Tuning an antibody against a phenylacetic acid degradation protein

The starting design is an antibody Fv that sits on the N-terminal region of a phenylacetic acid degradation protein from Actinomycetota. All structures and binding effects described here are computed rather than measured.

Target: MEREGPFWDFVAGRAEPPPAARTLGWKLEDVDPSAGTIRIAFEARPEFLNPMGNVQGGFLAAMLDDTLGPALVATLEPDQFAPTIELKVNFLRPARTGTLVGTGRVVHRGGTIAFLEGDLRDAEGTVVATATATARIVRAG

Starting design: VH: QVQLQQPGAELVKPGASVKLSCKASGYTFTIYGMNWVKQRPGQGLEWIGNIFPRRRTTHYNEKFKNKATLTVDTSSSTAYMQLSSLTSDDSAVYYCANFTSRGAYWGQGTLVTVSA VL: DIVMTQAAPSVPVTPGESVSISCRSSKSLKDIIGDDNLYWFLQRPGQSPQLLIYRASKRASGVPDRFSGSGSGTAFTLRISRVEAEDVGVYYCLQLLQFPYTFGAGTKLELK

Here is the predicted structure of the unmutated complex.
């Protein structure tokens, strides 16, 4: 099983984080490519708050996208990438500043289409949002 | 195919500075760190430091922190290392190198000779 | 700093023999994803270093299959089966787990 490509270089510190990952405070906590699972820590910053003082849903959606996408990318060959076609998020509870943890998994993967799901939890383990996604697997080049 | 191009030699005087270049091609320059390595004649390899081009984040071996300054020009995909206050101990081959999950790529090295 | 130790400064060898070169680290080189961040290089006289093995066991493109890497954690071995004259040079290990990146002192392979 090869661990090659920009994603693996990013998590190993050989490459700089993508700008979105840096903005979200993205940090890998666990990955199992054979199971298609991942856990990511994020930093919900004060700049993410809506007028009510809760993390705006768009940022929670970005965190879930940056959980589910990498779960799939970790299962791919170095010359493959997987743009998201659809991301559906249910916002269940308010989220505040601080650490949020995303867990994601590949539910099913065909040759060109993958189905993903996951959730986002606060520091106390409470699920604040859930997501499903569809991604297309494309070979570069 | 990753290529790192360095000039072959530089002759410089003690006390001066020199700026070494490393022109990169064959990969996305802004993503990966550019590493610099010193090798004195008959000696081993010493990592000097690296620079990540997008944010210009640098990491230095403490031994070289006051000797080397790493910069980049992202428009030309070129990394630079300036060596200051040169002495005979700075006479060496200096390599630039790219280390990735798929491999490692080295320039041919620049021989810096510090002579009175 | 992670100290990389290559205990043998040189290894004499007769062409056709097999040889092993050892490298130890003062700290495990395994990252969170389970990969060993250990690289092997050959430097032939007058040349820049050439990658042989990356991530402890992966052979670089164009490197003959008589070169193999093994080991994990803190202890690593480069094996060269049926050594050829062009294999003469200095072999270095390098850790890429954490800054500062550090090399071993090198092991010179010499023909007898």

Antibody residues carry H: or L: for the heavy or light chain and are numbered sequentially along each, while target residues have no prefix. The heavy loops hydrogen-bond to G5, D9 and E16. The light chain rests against W8, L28 and E29 and makes polar contacts with R3, E4 and R14. Each mutant is compared with the parent sequence, meaning the best design so far.

H:G33A, in CDR-H1, ranks far lower than the parent sequence. The glycine only grazes R14, and the mutant cannot be placed reliably on the target. There may be no room for even a methyl group, or the loop may need glycine's backbone freedom.

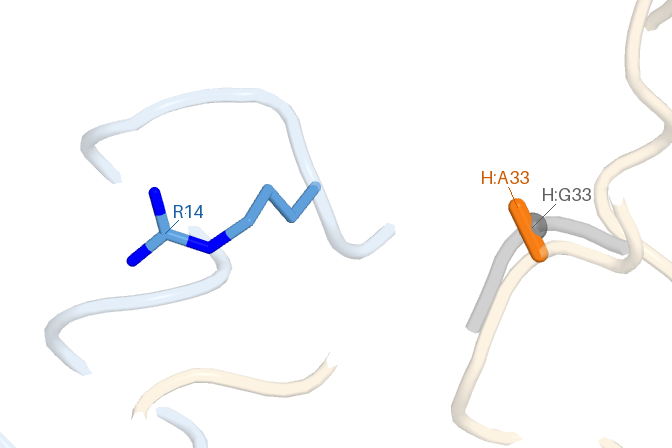
H:G33A near R14, laid onto the parent's pose, with the old residue gray, the new one orange and target residues blue. Dashes in these pictures mark polar contacts in a single prediction; the text follows the consensus of the predictions, so the two can differ.

H:R55D+H:T100R is expected to reduce affinity. In the parent, H:R55 of CDR-H2 lies against E16 and the similarly charged R22, while H:T100 of CDR-H3 brushes D9 and R14. A new arginine might crowd or repel R14, but with no dependable structure, neither mutation can be singled out.

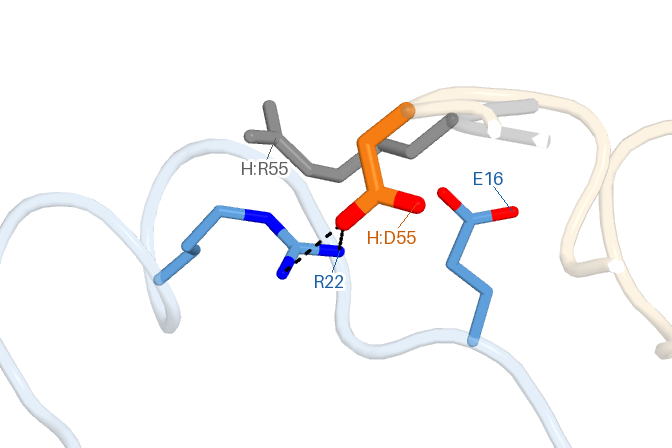
H:R55D with target residues E16 and R22.

With H:R102H in CDR-H3, the design is far inferior by the score. The arginine rests against E4, and where the histidine would sit is uncertain. A short, mostly neutral ring is plausibly a poor substitute for a long, positive side chain beside a glutamate.

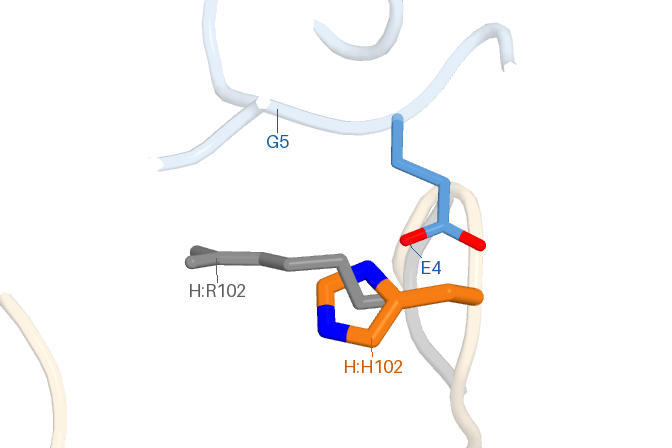
H:R102H beside target residues E4 and G5.

H:Y32H+L:K58L ranks lower. H:Y32 in CDR-H1 hydrogen-bonds to D9 and fits against D9 and A15, whereas L:K58 in CDR-L2 has no consistent target contact. That makes the lost tyrosine the likelier cause, although the mutations come together and the mutant's placement is unresolved.

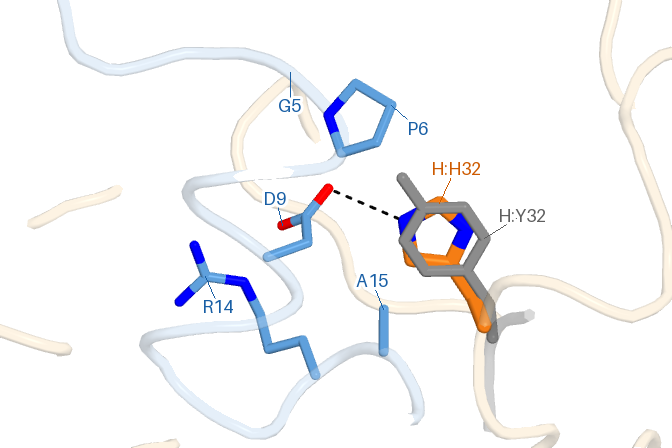
H:Y32H among target residues including D9, R14 and A15.

H:R54N, in CDR-H2, leaves the ranking essentially unchanged. The arginine leans on P19, while the shorter asparagine only skims E16 and P19. Elsewhere, the backbone of L:I33 gains a hydrogen bond to R3. The proline contact seems dispensable, but the mutation is not adopted here.

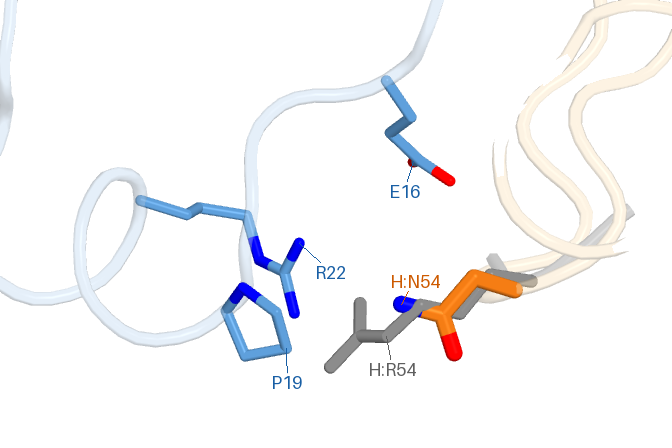
H:R54N with target residues E16, P19 and R22.

H:R54N+H:R55S is expected to enhance affinity and becomes the parent sequence. The arginines' packing against E16, P19 and R22 gives way to hydrogen bonds with E16, from both new residues' backbones and the serine hydroxyl. A positive charge close to R22 also disappears. Since H:R54N alone is neutral, the serine appears to make the difference, at least alongside the asparagine, probably by easing repulsion and letting the loop engage E16.

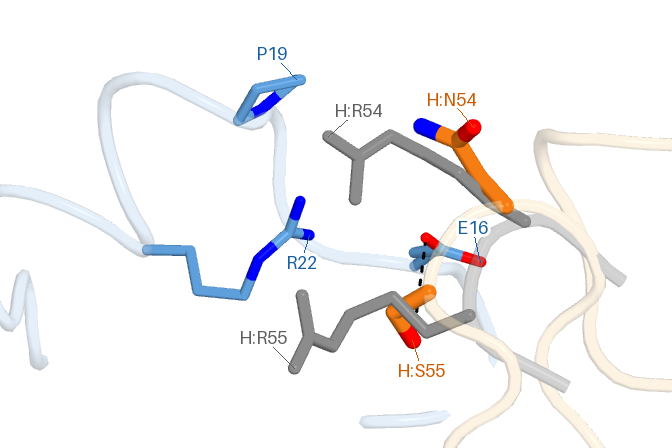
H:R54N+H:R55S with target residues E16, P19 and R22.

H:Y32L is expected to hurt greatly. Leucine has neither the hydroxyl to bond with D9 nor the flat ring to lie against D9 and A15, and no trustworthy complex emerges. Together with the earlier histidine mutant, this suggests that the site favors tyrosine's combination of reach, shape and polarity.

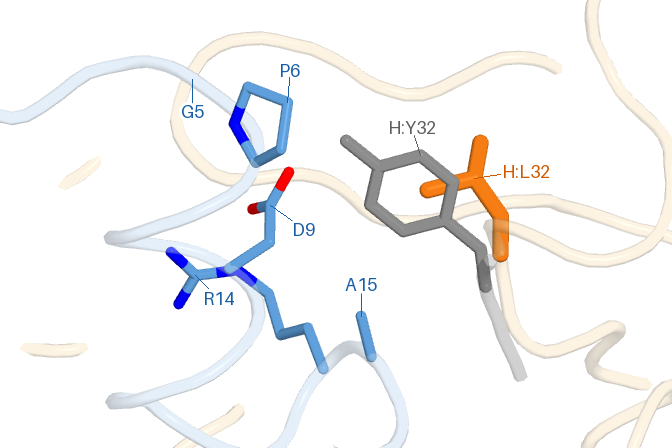
H:Y32L near target residues D9, R14 and A15.

In CDR-H2, H:F52R ranks much lower. The phenylalanine covers A15 and E16, and the arginine's contacts cannot be read with confidence. Although a positive charge might seem attractive near E16, this spot probably needs a nonpolar surface more, and nearby R14 could repel it.

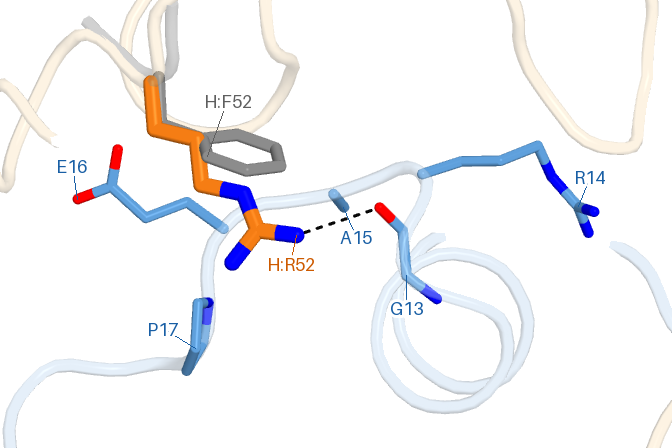
H:F52R along the target stretch from G13 to P17.

The framework mutation L:Y54T is superior by the score and is carried forward. The tyrosine hydrogen-bonds to E4, whereas threonine makes no lasting target contact. H:S101 now settles against E4, while H:G33 loses a backbone hydrogen bond with R14 and L:I33 loses contact with V31. Removing the ring may let E4 fit closer to CDR-H3, but the contacts do not clearly explain the gain.

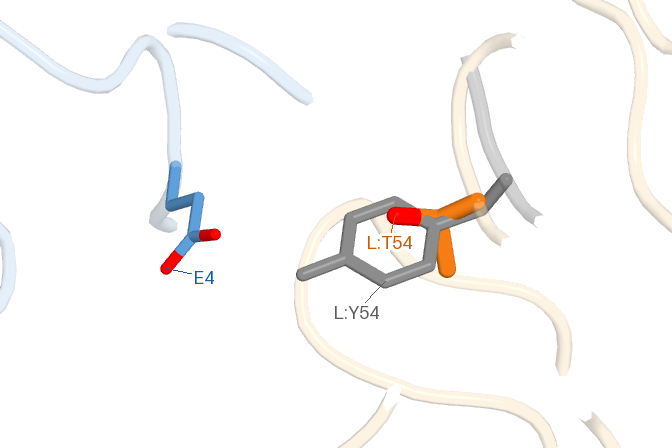
L:Y54T beside target residue E4.

H:T100Y+H:R102T is inferior by the score. Despite its size, the tyrosine touches D9 and R14 as lightly as the threonine it replaces. H:T102 keeps the arginine's contact with E4 but not with P78. H:S101 also loses its E4 packing and G5 hydrogen bond, and L:D35 its salt bridge to R3. Either mutation could be disturbing the fit around CDR-H3.

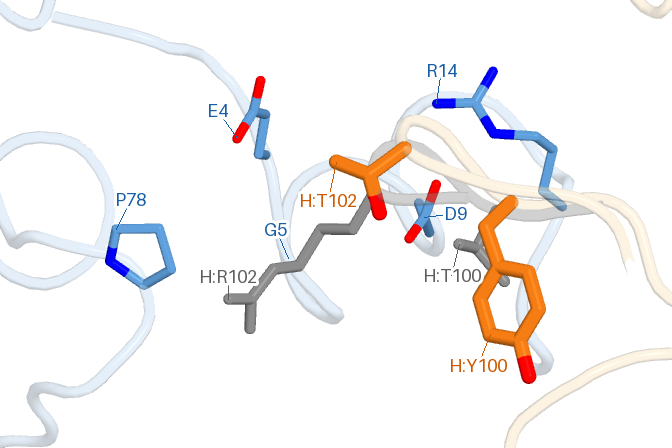
H:T100Y+H:R102T with target residues E4, G5, D9, R14 and P78.

L:I33V, in CDR-L1, ranks higher and joins the parent sequence. Valine stays against R3 and W8 but gives up the isoleucine's V11 contact and backbone hydrogen bond to R3. Meanwhile, R3 gains packing with L:D35 and comes near the positive L:R55. A smaller hydrophobic group may seat the loop more comfortably, though these mixed changes leave the reason open.

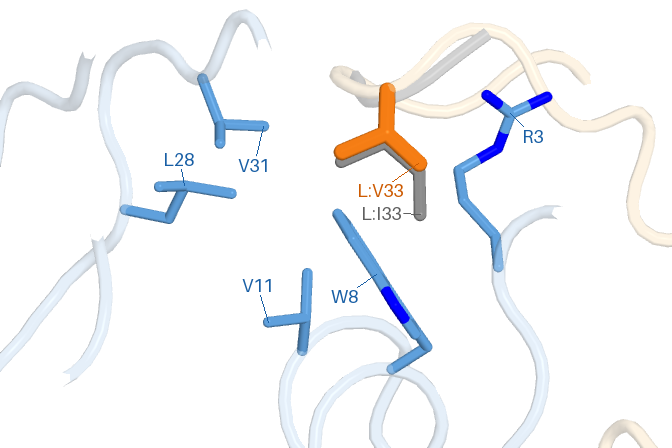
L:I33V among target residues R3, W8, V11, L28 and V31.

H:S101T, in CDR-H3, is expected to reduce affinity. Threonine preserves the serine's hydrogen bonds to D9 and the G5 backbone, but its packing shifts from E4 to D9. L:R55 also ends up farther from R3. With the hydrogen bonds intact, the cost may come from fitting an extra methyl into a tight, polar site.

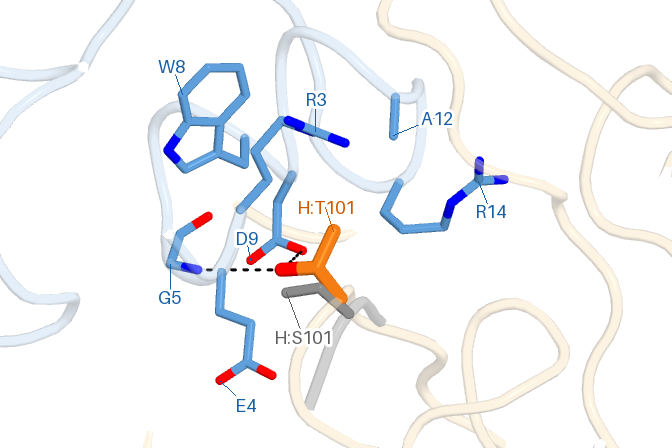
H:S101T surrounded by target residues including E4, G5 and D9.

H:P53K, in CDR-H2, ranks about level with the parent sequence and is not kept. Lysine, like proline, scarcely reaches E16. New contacts form between H:I31 and A15, H:F52 and R14, and the H:N54 side chain and E16. Light-chain contacts with L28 and E2 disappear, possibly offsetting them.

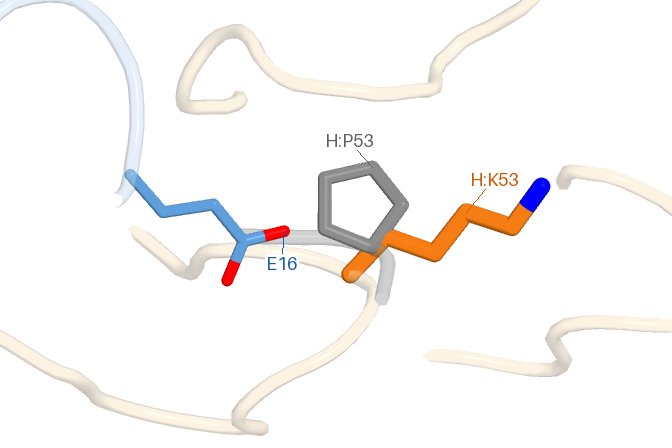
H:P53K near target residue E16.

H:P53V is expected to make little difference, so the proline stays. Unlike proline, valine has a backbone NH, and its backbone hydrogen-bonds to E16. However, H:I31 loses its own backbone bond with E16, which looks like an even trade.

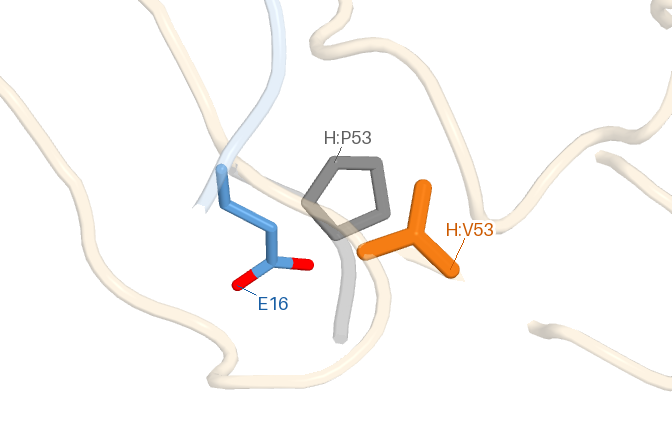
H:P53V near target residue E16.

H:N54Y+L:V33L is expected to hurt. The tyrosine exchanges the asparagine's backbone hydrogen bond to E16 for packing against P19. Leucine keeps the R3 and W8 contacts and restores the V11 contact and R3 hydrogen bond seen with isoleucine, while L:I32 loses touch with L28. Both larger residues revive earlier contact patterns, and either could be responsible.

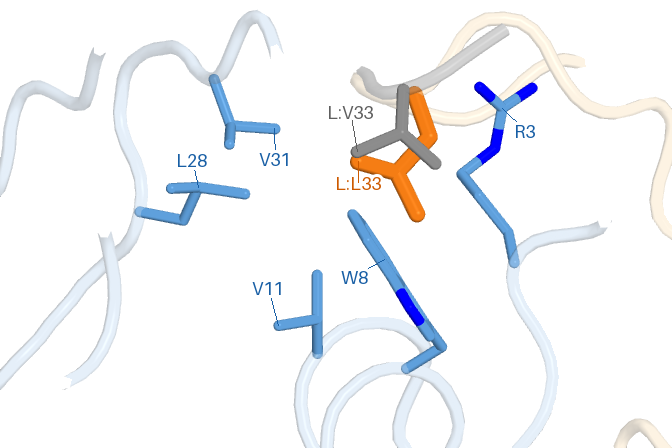
L:V33L among target residues R3, W8, V11, L28 and V31.

The best design overall carries H:R54N+H:R55S+L:I33V+L:Y54T. It ranks far higher than the start, and its interface is predicted with confidence.

Final design: VH: QVQLQQPGAELVKPGASVKLSCKASGYTFTIYGMNWVKQRPGQGLEWIGNIFPNSRTTHYNEKFKNKATLTVDTSSSTAYMQLSSLTSDDSAVYYCANFTSRGAYWGQGTLVTVSA VL: DIVMTQAAPSVPVTPGESVSISCRSSKSLKDIVGDDNLYWFLQRPGQSPQLLITRASKRASGVPDRFSGSGSGTAFTLRISRVEAEDVGVYYCLQLLQFPYTFGAGTKLELK

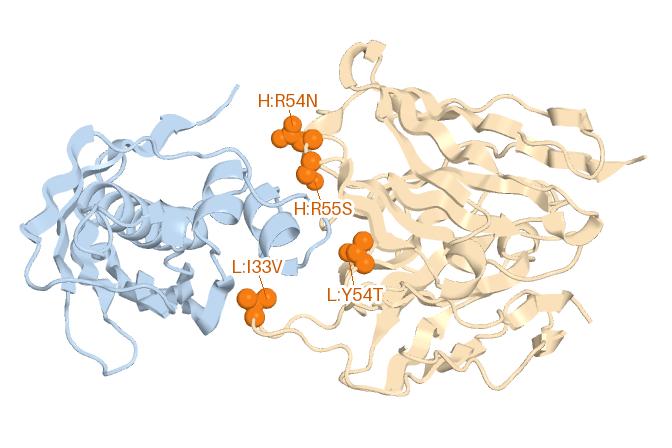
The final complex, with the target pale blue, the antibody pale orange and the mutated side chains as orange spheres.

Against this target, the predictions favor close hydrogen bonding around D9 and E16. For D9, that means tyrosine at H:32 and serine at H:101. For E16, it means phenylalanine at H:52 beside compact, polar residues at H:54 and H:55. They also favor glycine at H:33 against the R14 backbone, and arginine at H:102, which joins L:R55 in forming salt bridges to E4. On the light chain, valine is preferred at L:33 against R3 and W8, with L:D35 pairing with R3, and threonine outranks tyrosine at L:54.

H:53 appears tolerant, but the predictions argue against enlarging H:G33 or H:S101, replacing H:Y32, H:F52 or H:R102, or keeping an arginine next to R22. Extra contacts alone are a poor guide here, and every retained mutation makes a side chain smaller.